# Minibinder variants against human papillomavirus 4 E6

The binder covered a broad surface of the E6 protein of human papillomavirus 4, taking in exposed aromatic side chains, patches of aliphatic residues and several arginines. It was a minibinder of 66 residues in four helices.

Target sequence: MADGRPATLDDFCRRFDISFFDLRLTCIFCSHTVDLADLALFYLKKLSLVFRGNCYYACCSECLRLSALFEQENYFQCSIKAVHLEEIAQKKIKEICIRCICCLRLLDIVEKLDLLYSDETCYLIRGLWRGYCRNCIRKQ

Starting binder: MSPKERDKAIAELYKAPEFSPETRKEIRRSARLIEEKGSKEAVRQLREILIEFKKMNNSPLDEMIQ

This is the structural model for those sequences.
Amino acid sequence: MADGRPATLDDFCRRFDISFFDLRLTCIFCSHTVDLADLALFYLKKLSLVFRGNCYYACCSECLRLSALFEQENYFQCSIKAVHLEEIAQKKIKEICIRCICCLRLLDIVEKLDLLYSDETCYLIRGLWRGYCRNCIRKQ
Amino acid sequence: MSPKERDKAIAELYKAPEFSPETRKEIRRSARLIEEKGSKEAVRQLREILIEFKKMNNSPLDEMIQ
């Protein structure tokens, strides 16, 4: 959380005393107002608001998906088996943030342990580790 | 906004410098050495590259997903 500025939707709502249902936030990429369903997904994925030009921005689900694809296509760096991540990061797996390569949701502890015990691959994209979440498991 | 216009907008927001081709090759070599040989030196090398990378990026997507 950034000092003095809210980073999450619930902190934003709390600090500005605004109901979630009354939020009117613009998508940083397409400039349209993000509808309530996409704001709920933004919150569930634990994404942070972007502050630019004295305004707070969110992201619609379609632009988020397209951004993840763009990043994968243009900024892929390497693949490595998940069992190596703890040594590389010098952290336990529960402390390592891993987002889904497809939808960018934050993997929960069960998903991260499954990566380890099923000998799954993680992907390094723009210096951050990605893996498949249970909803996006790679289809052959 | 069309998908092509959206893709262009996304690309323009990624203005941060990319890793050099040499650094990208070193990342891939380090990953391979870790997997094939368990190389502790390759682990250390990759960790140092990642620490340096965190200092460089500030795209809107980076801000959202950290």

All structures and effects came from comparing computed models of the complex, and none was measured. Each trial was judged against the baseline, the best design up to that point.

1. E35W/I65Q changed a helix 2 glutamate that touched target I80 and the K81 backbone, and a helix 4 isoleucine that lay against target R99 and L128. When the pair was introduced, the predicted verdict was severe impairment. The binder could no longer be placed reliably. Lost nonpolar contact at 65 or added bulk at 35 could have been responsible.

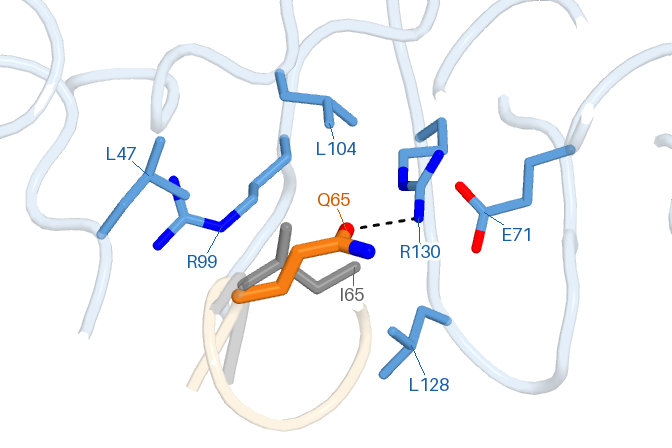
I65Q with target L47, E71, R99, L104, L128 and R130, showing the old side chain in gray, the new one in orange and target residues in blue. Each close-up shows one of several predicted models, with close polar atoms joined by dashes; the discussion ignores those that don't recur across predictions.

2. L50I/E63Q altered a helix 3 leucine resting on target L124, G127 and W129, and a helix 4 glutamate salt-bridged to target R52. After these mutations, predicted affinity was higher, and both entered the baseline. I50 kept L124 and W129, while Q63 traded the salt bridge for contact with target V50. That charge pair appeared dispensable, though neither mutation could be credited alone.

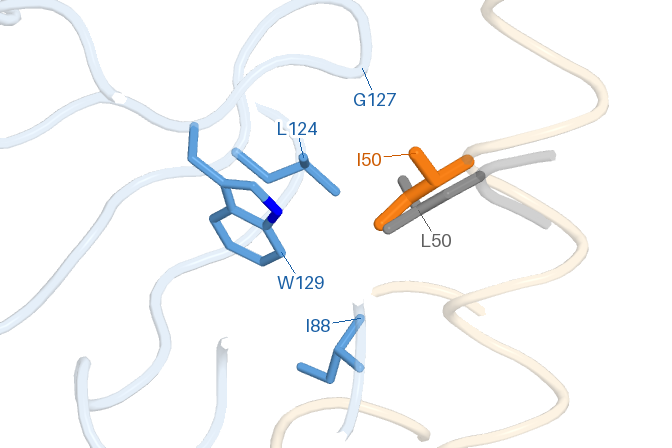
L50I with target I88, L124, G127 and W129.

3. R6F/K54Y replaced a helix 1 arginine lying on target C63 and L66, and a helix 3 lysine that grazed target G127 and L128. With both aromatics, the modelled hold loosened drastically. No dependable binding arrangement emerged, so contacts could not explain the loss.

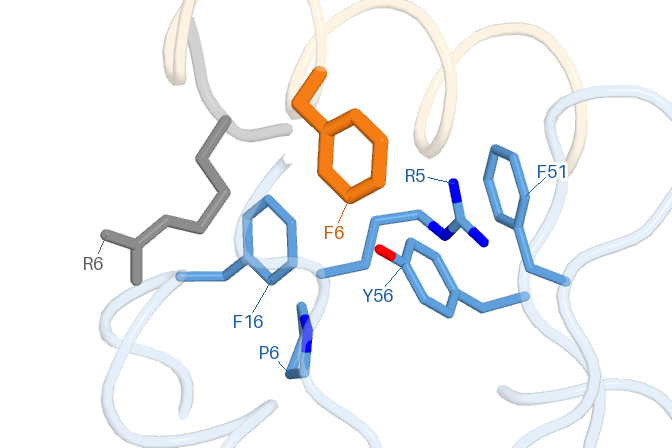
R6F with target R5, P6, F16, F51 and Y56, the old binder superimposed on the new pose.

4. A11V/Q63F enlarged the binder residues touching target F70 and V50, respectively. Introducing them gave no real shift in predicted binding, and the baseline stood. V11 stayed on F70 and F63 reached target A7 and S48, suggesting that both sites had spare room.

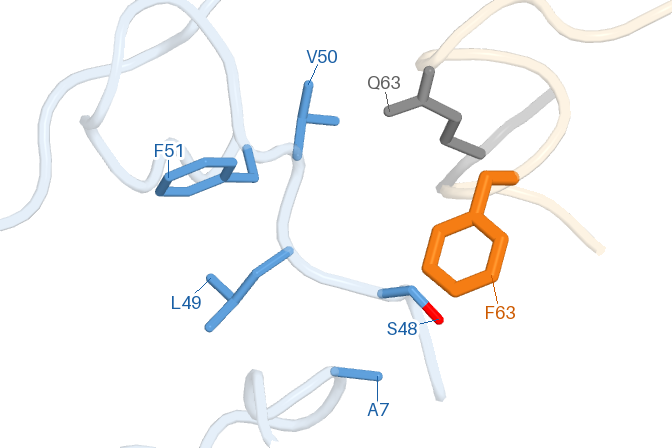
Q63F with target A7, S48, L49, V50 and F51.

5. R28P replaced a helix 2 arginine that only brushed target Q77. The computed verdict was a slight improvement, and the mutation was kept. Proline made only glancing contact with target Q77 and C78, which did not explain the gain.

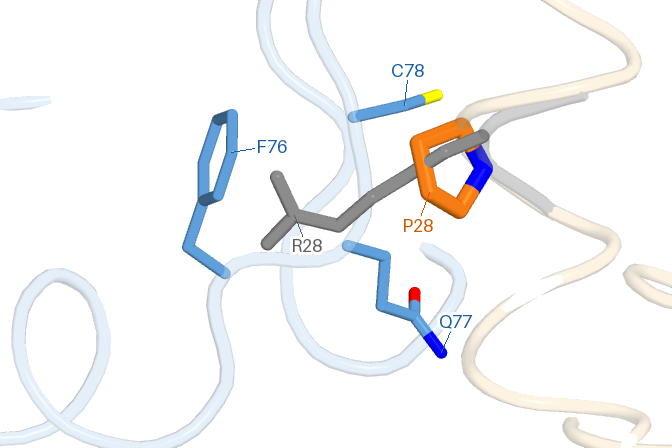
R28P with target F76, Q77 and C78.

6. D7F/A31W changed a helix 1 aspartate with no persistent target contact and a helix 2 alanine on target C78. Afterward, predicted affinity was far lower. F7 reached target L69 and F70, and W31 spread over target C78, I80, I88 and W129, but binder I34 lost target H84 and I88. The tryptophan may have crowded out its neighbor's packing, although it was not tested alone.

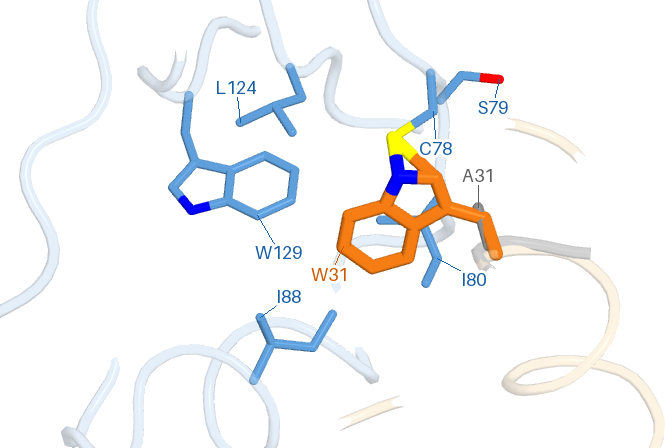
A31W with target C78, S79, I80, I88, L124 and W129.

7. V43N/M64N made two nonpolar binder residues polar. V43 had touched target E87 and I88, while M64 sat among target F42, L47, V50 and C59 and shared a backbone hydrogen bond with S48. With the asparagines, the predicted hold weakened greatly. The binder's placement became uncertain, plausibly because burying an amide against nonpolar groups costs it its hydrogen bonds to water.

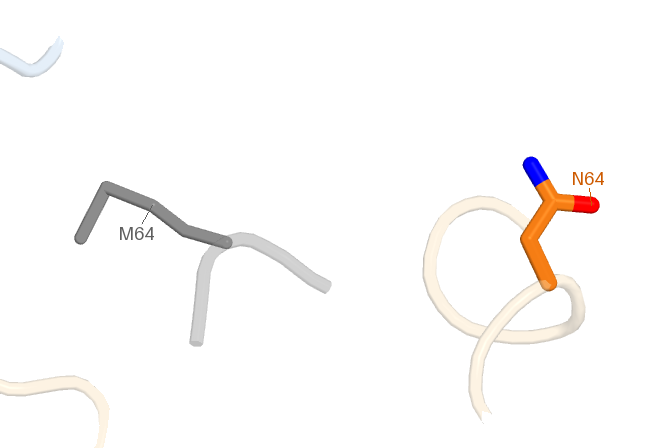
M64N, the old binder superimposed on the new pose, with no target residue near enough to draw.

8. Y14V shortened a helix 1 tyrosine that contacted target F70, E71, Y75 and R126 and hydrogen-bonded to E71. Introducing it improved predicted binding, and it joined the baseline. Valine kept those neighbors and bonded to R126 through its backbone, while binder A16 gained a backbone hydrogen bond to target Y75. The smaller residue probably let the adjoining loop settle against the target.

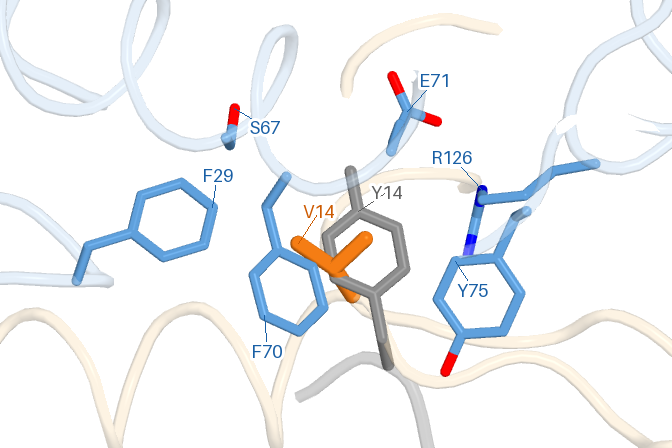
Y14V with target F29, S67, F70, E71, Y75 and R126.

9. I65M replaced the isoleucine lying against target L47, R99 and L128. The predicted verdict was essentially no change, so isoleucine stayed. Methionine preserved the backbone hydrogen bond to R99 and reached target L104 and R130, suggesting that this patch accepted more than one nonpolar shape.

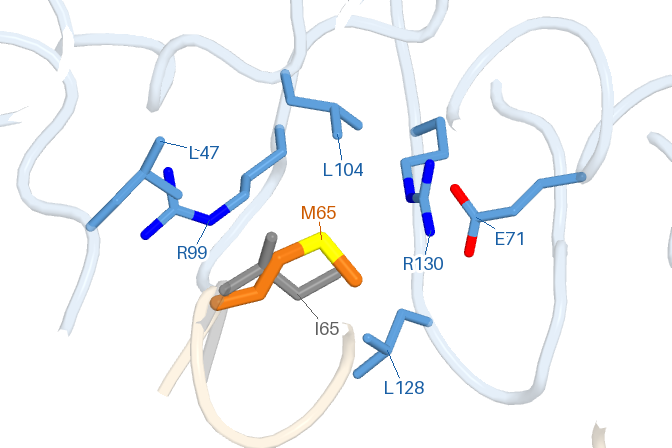
I65M with target L47, E71, R99, L104, L128 and R130.

10. I34W enlarged a helix 2 residue nestled against target I80, H84 and I88. After this single mutation, expected affinity was much lower. The model found no reliable placement for the binder, most likely because the indole ring was too large for a site that fitted isoleucine.

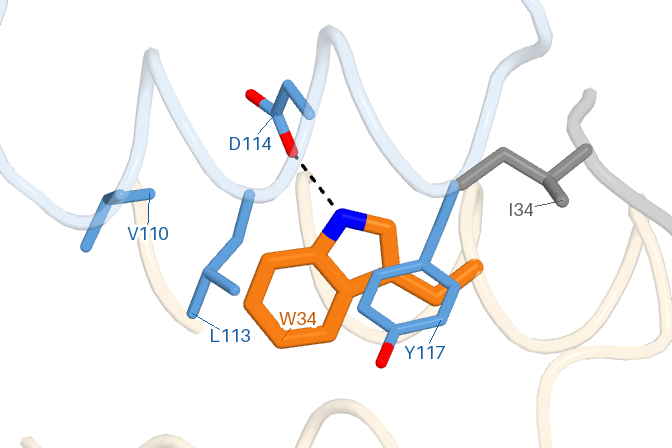
I34W with target V110, L113, D114 and Y117, the old binder superimposed on the new pose.

11. V14I/K15E changed the valine on target F70, E71, Y75 and R126, and a loop lysine that skimmed the last two. With this pair, the modelled hold loosened slightly. I14 lost F70 and E71, and E15 made no lasting contact. Either the extra bulk or the reversed charge may have unsettled the loop.

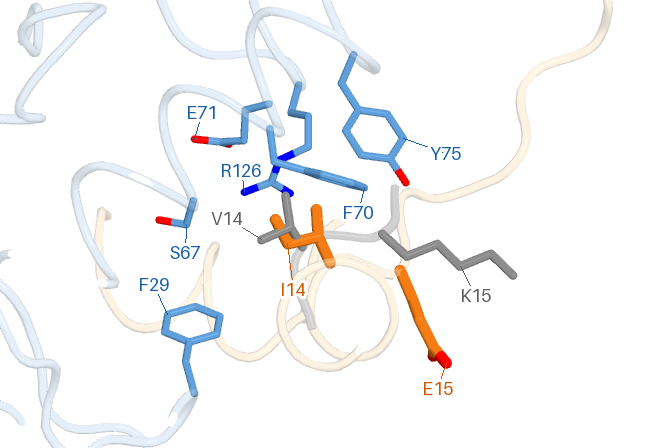
V14I/K15E with target F29, S67, F70, E71, Y75 and R126.

12. V43K/P60V replaced the helix 3 valine on target E87 and I88, and a helix 4 proline on target I28. Introducing them brought a steep decline in predicted binding, with no trustworthy pose. As in trial 7, position 43 may have needed a compact nonpolar residue, but a second mutation clouded both results.

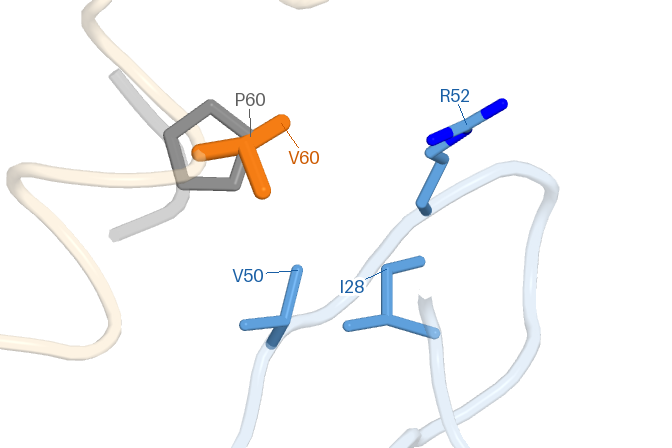
P60V with target I28, V50 and R52.

13. L13Q put an amide where a helix 1 leucine touched target I28 and F29. The computed verdict was little change, and leucine was retained. Glutamine kept F29 and hydrogen-bonded to target R52, perhaps offsetting the lost I28 contact.

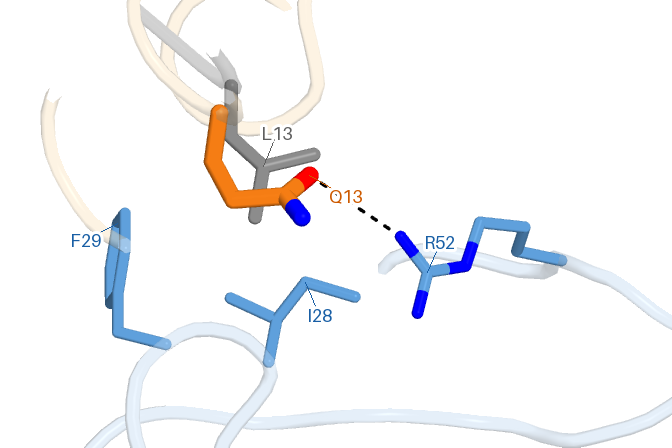
L13Q with target I28, F29 and R52.

14. A16W/I50W enlarged the loop alanine on target Y75 and R126, and the isoleucine on target L124 and W129. After both mutations, predicted affinity was about the same, and neither was kept. W16 added target G127 but lost the backbone bond to Y75. W50 touched target A89 and W129 and bonded to the G127 backbone. Gains and losses seemed to balance.

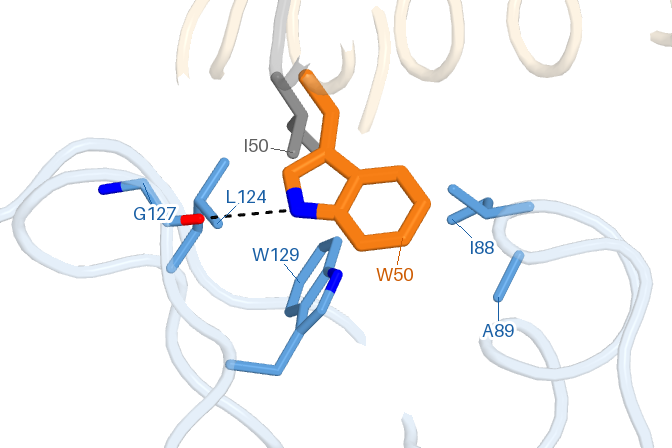
I50W with target I88, A89, L124, G127 and W129.

15. A9R/K54R changed two binder residues with only marginal contacts, A9 near target F29 and K54 near target G127 and L128. With the arginines, the predicted hold tightened slightly, and both were carried forward. R9 hydrogen-bonded to the backbone of target I28, despite the nearby positive charge of target R52, and R54 to that of G127. Reaching exposed loop carbonyls may have helped at either site.

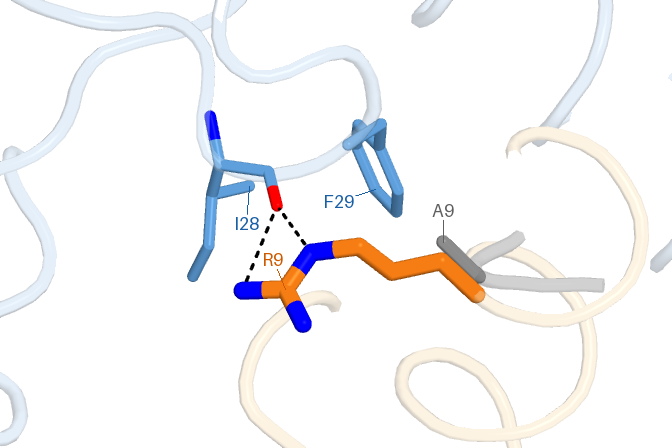
A9R with target I28 and F29.

16. M1P/F53I replaced the binder's first residue, on target C30, and a helix 3 phenylalanine on target R126 and G127. Introducing them yielded a small improvement in predicted binding and a new baseline. P1 added target S31, while I53 kept only G127. Binder R9 lost some packing but also its closeness to target R52, leaving the source of the gain unclear.

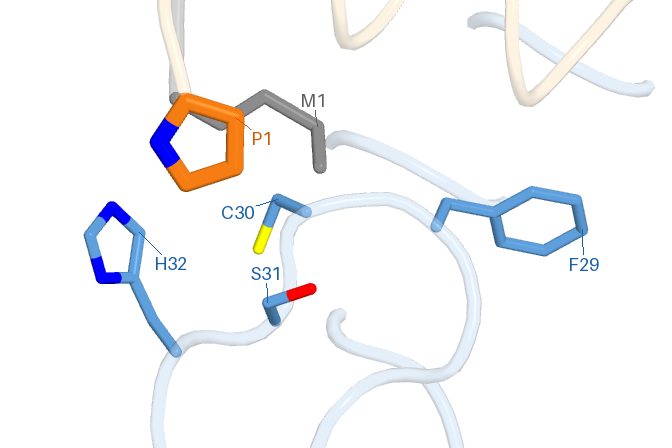
M1P with target F29, C30, S31 and H32.

17. R9K/P28K changed the arginine bonded to the backbones of target I28 and F29, and the proline grazing target Q77 and C78. The predicted verdict was no appreciable change, and the baseline stood. K9 lay on F29 without those bonds and K28 remained peripheral, suggesting that the bonds contributed little.

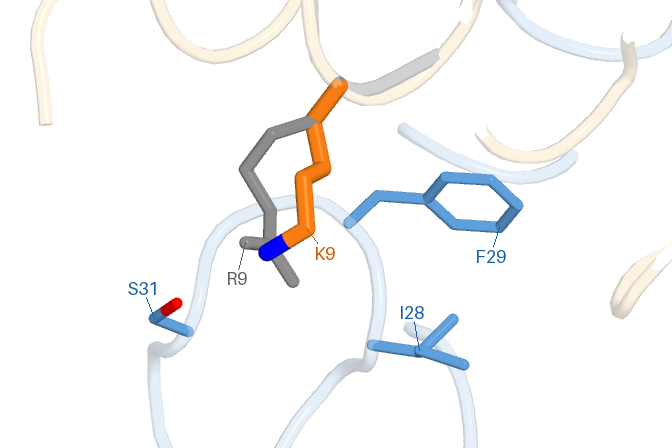
R9K with target I28, F29 and S31.

18. P28Q replaced the same proline at the edge of target Q77 and C78. Afterward, computed affinity was much the same, so proline remained. Glutamine hydrogen-bonded to the Q77 backbone, but a bond at such a peripheral site may merely have replaced one to water.

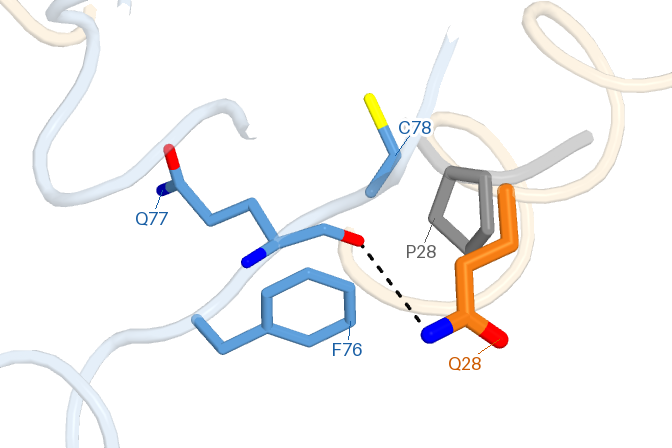
P28Q with target F76, Q77 and C78.

The best design came from trial 16 and carried M1P/A9R/Y14V/R28P/L50I/F53I/K54R/E63Q. It was predicted to bind far better than the starting binder, with a confidently modelled interface.

Final binder: PSPKERDKRIAELVKAPEFSPETRKEIPRSARLIEEKGSKEAVRQLREIIIEIRKMNNSPLDQMIQ

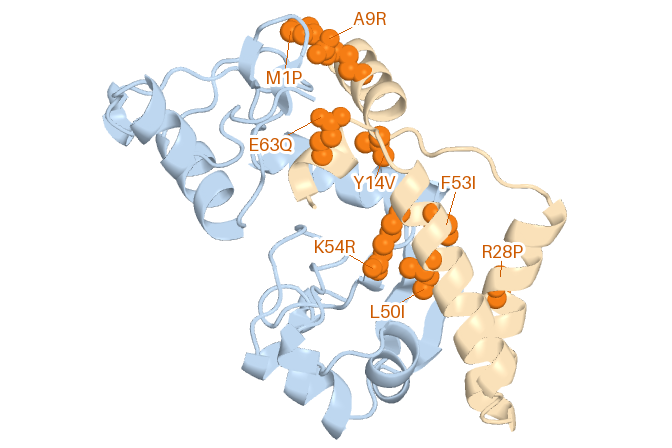
The final complex, with the target in pale blue, the binder in pale orange and side chains that differ from the start as orange spheres.

Overall, the predictions favored well-fitted nonpolar side chains across several patches. Binder I10, A11 and V14 covered the region around target F70, with valine preferred to tyrosine at 14. Binder I34 and V43 met the patch around target I88, I50 lay on target L124 and W129, M64 sat among target F42, L47, V50 and C59, and isoleucine or methionine at 65 lay against target R99. Around these, binder K40 and D62 paired with target E87 and R126, and binder arginines 9, 47 and 54 reached the target backbone. Binder positions 11, 13, 16, 28, 50 and 63 tolerated some variety.

The clearest thing to avoid was tryptophan at binder position 34. Paired mutations also argued, less certainly, against polar residues at 43, 64 and 65, valine at 60, and aromatics at 6, 7, 31, 35 and 54. The models favored preserving the existing fit over adding bulk for extra contacts.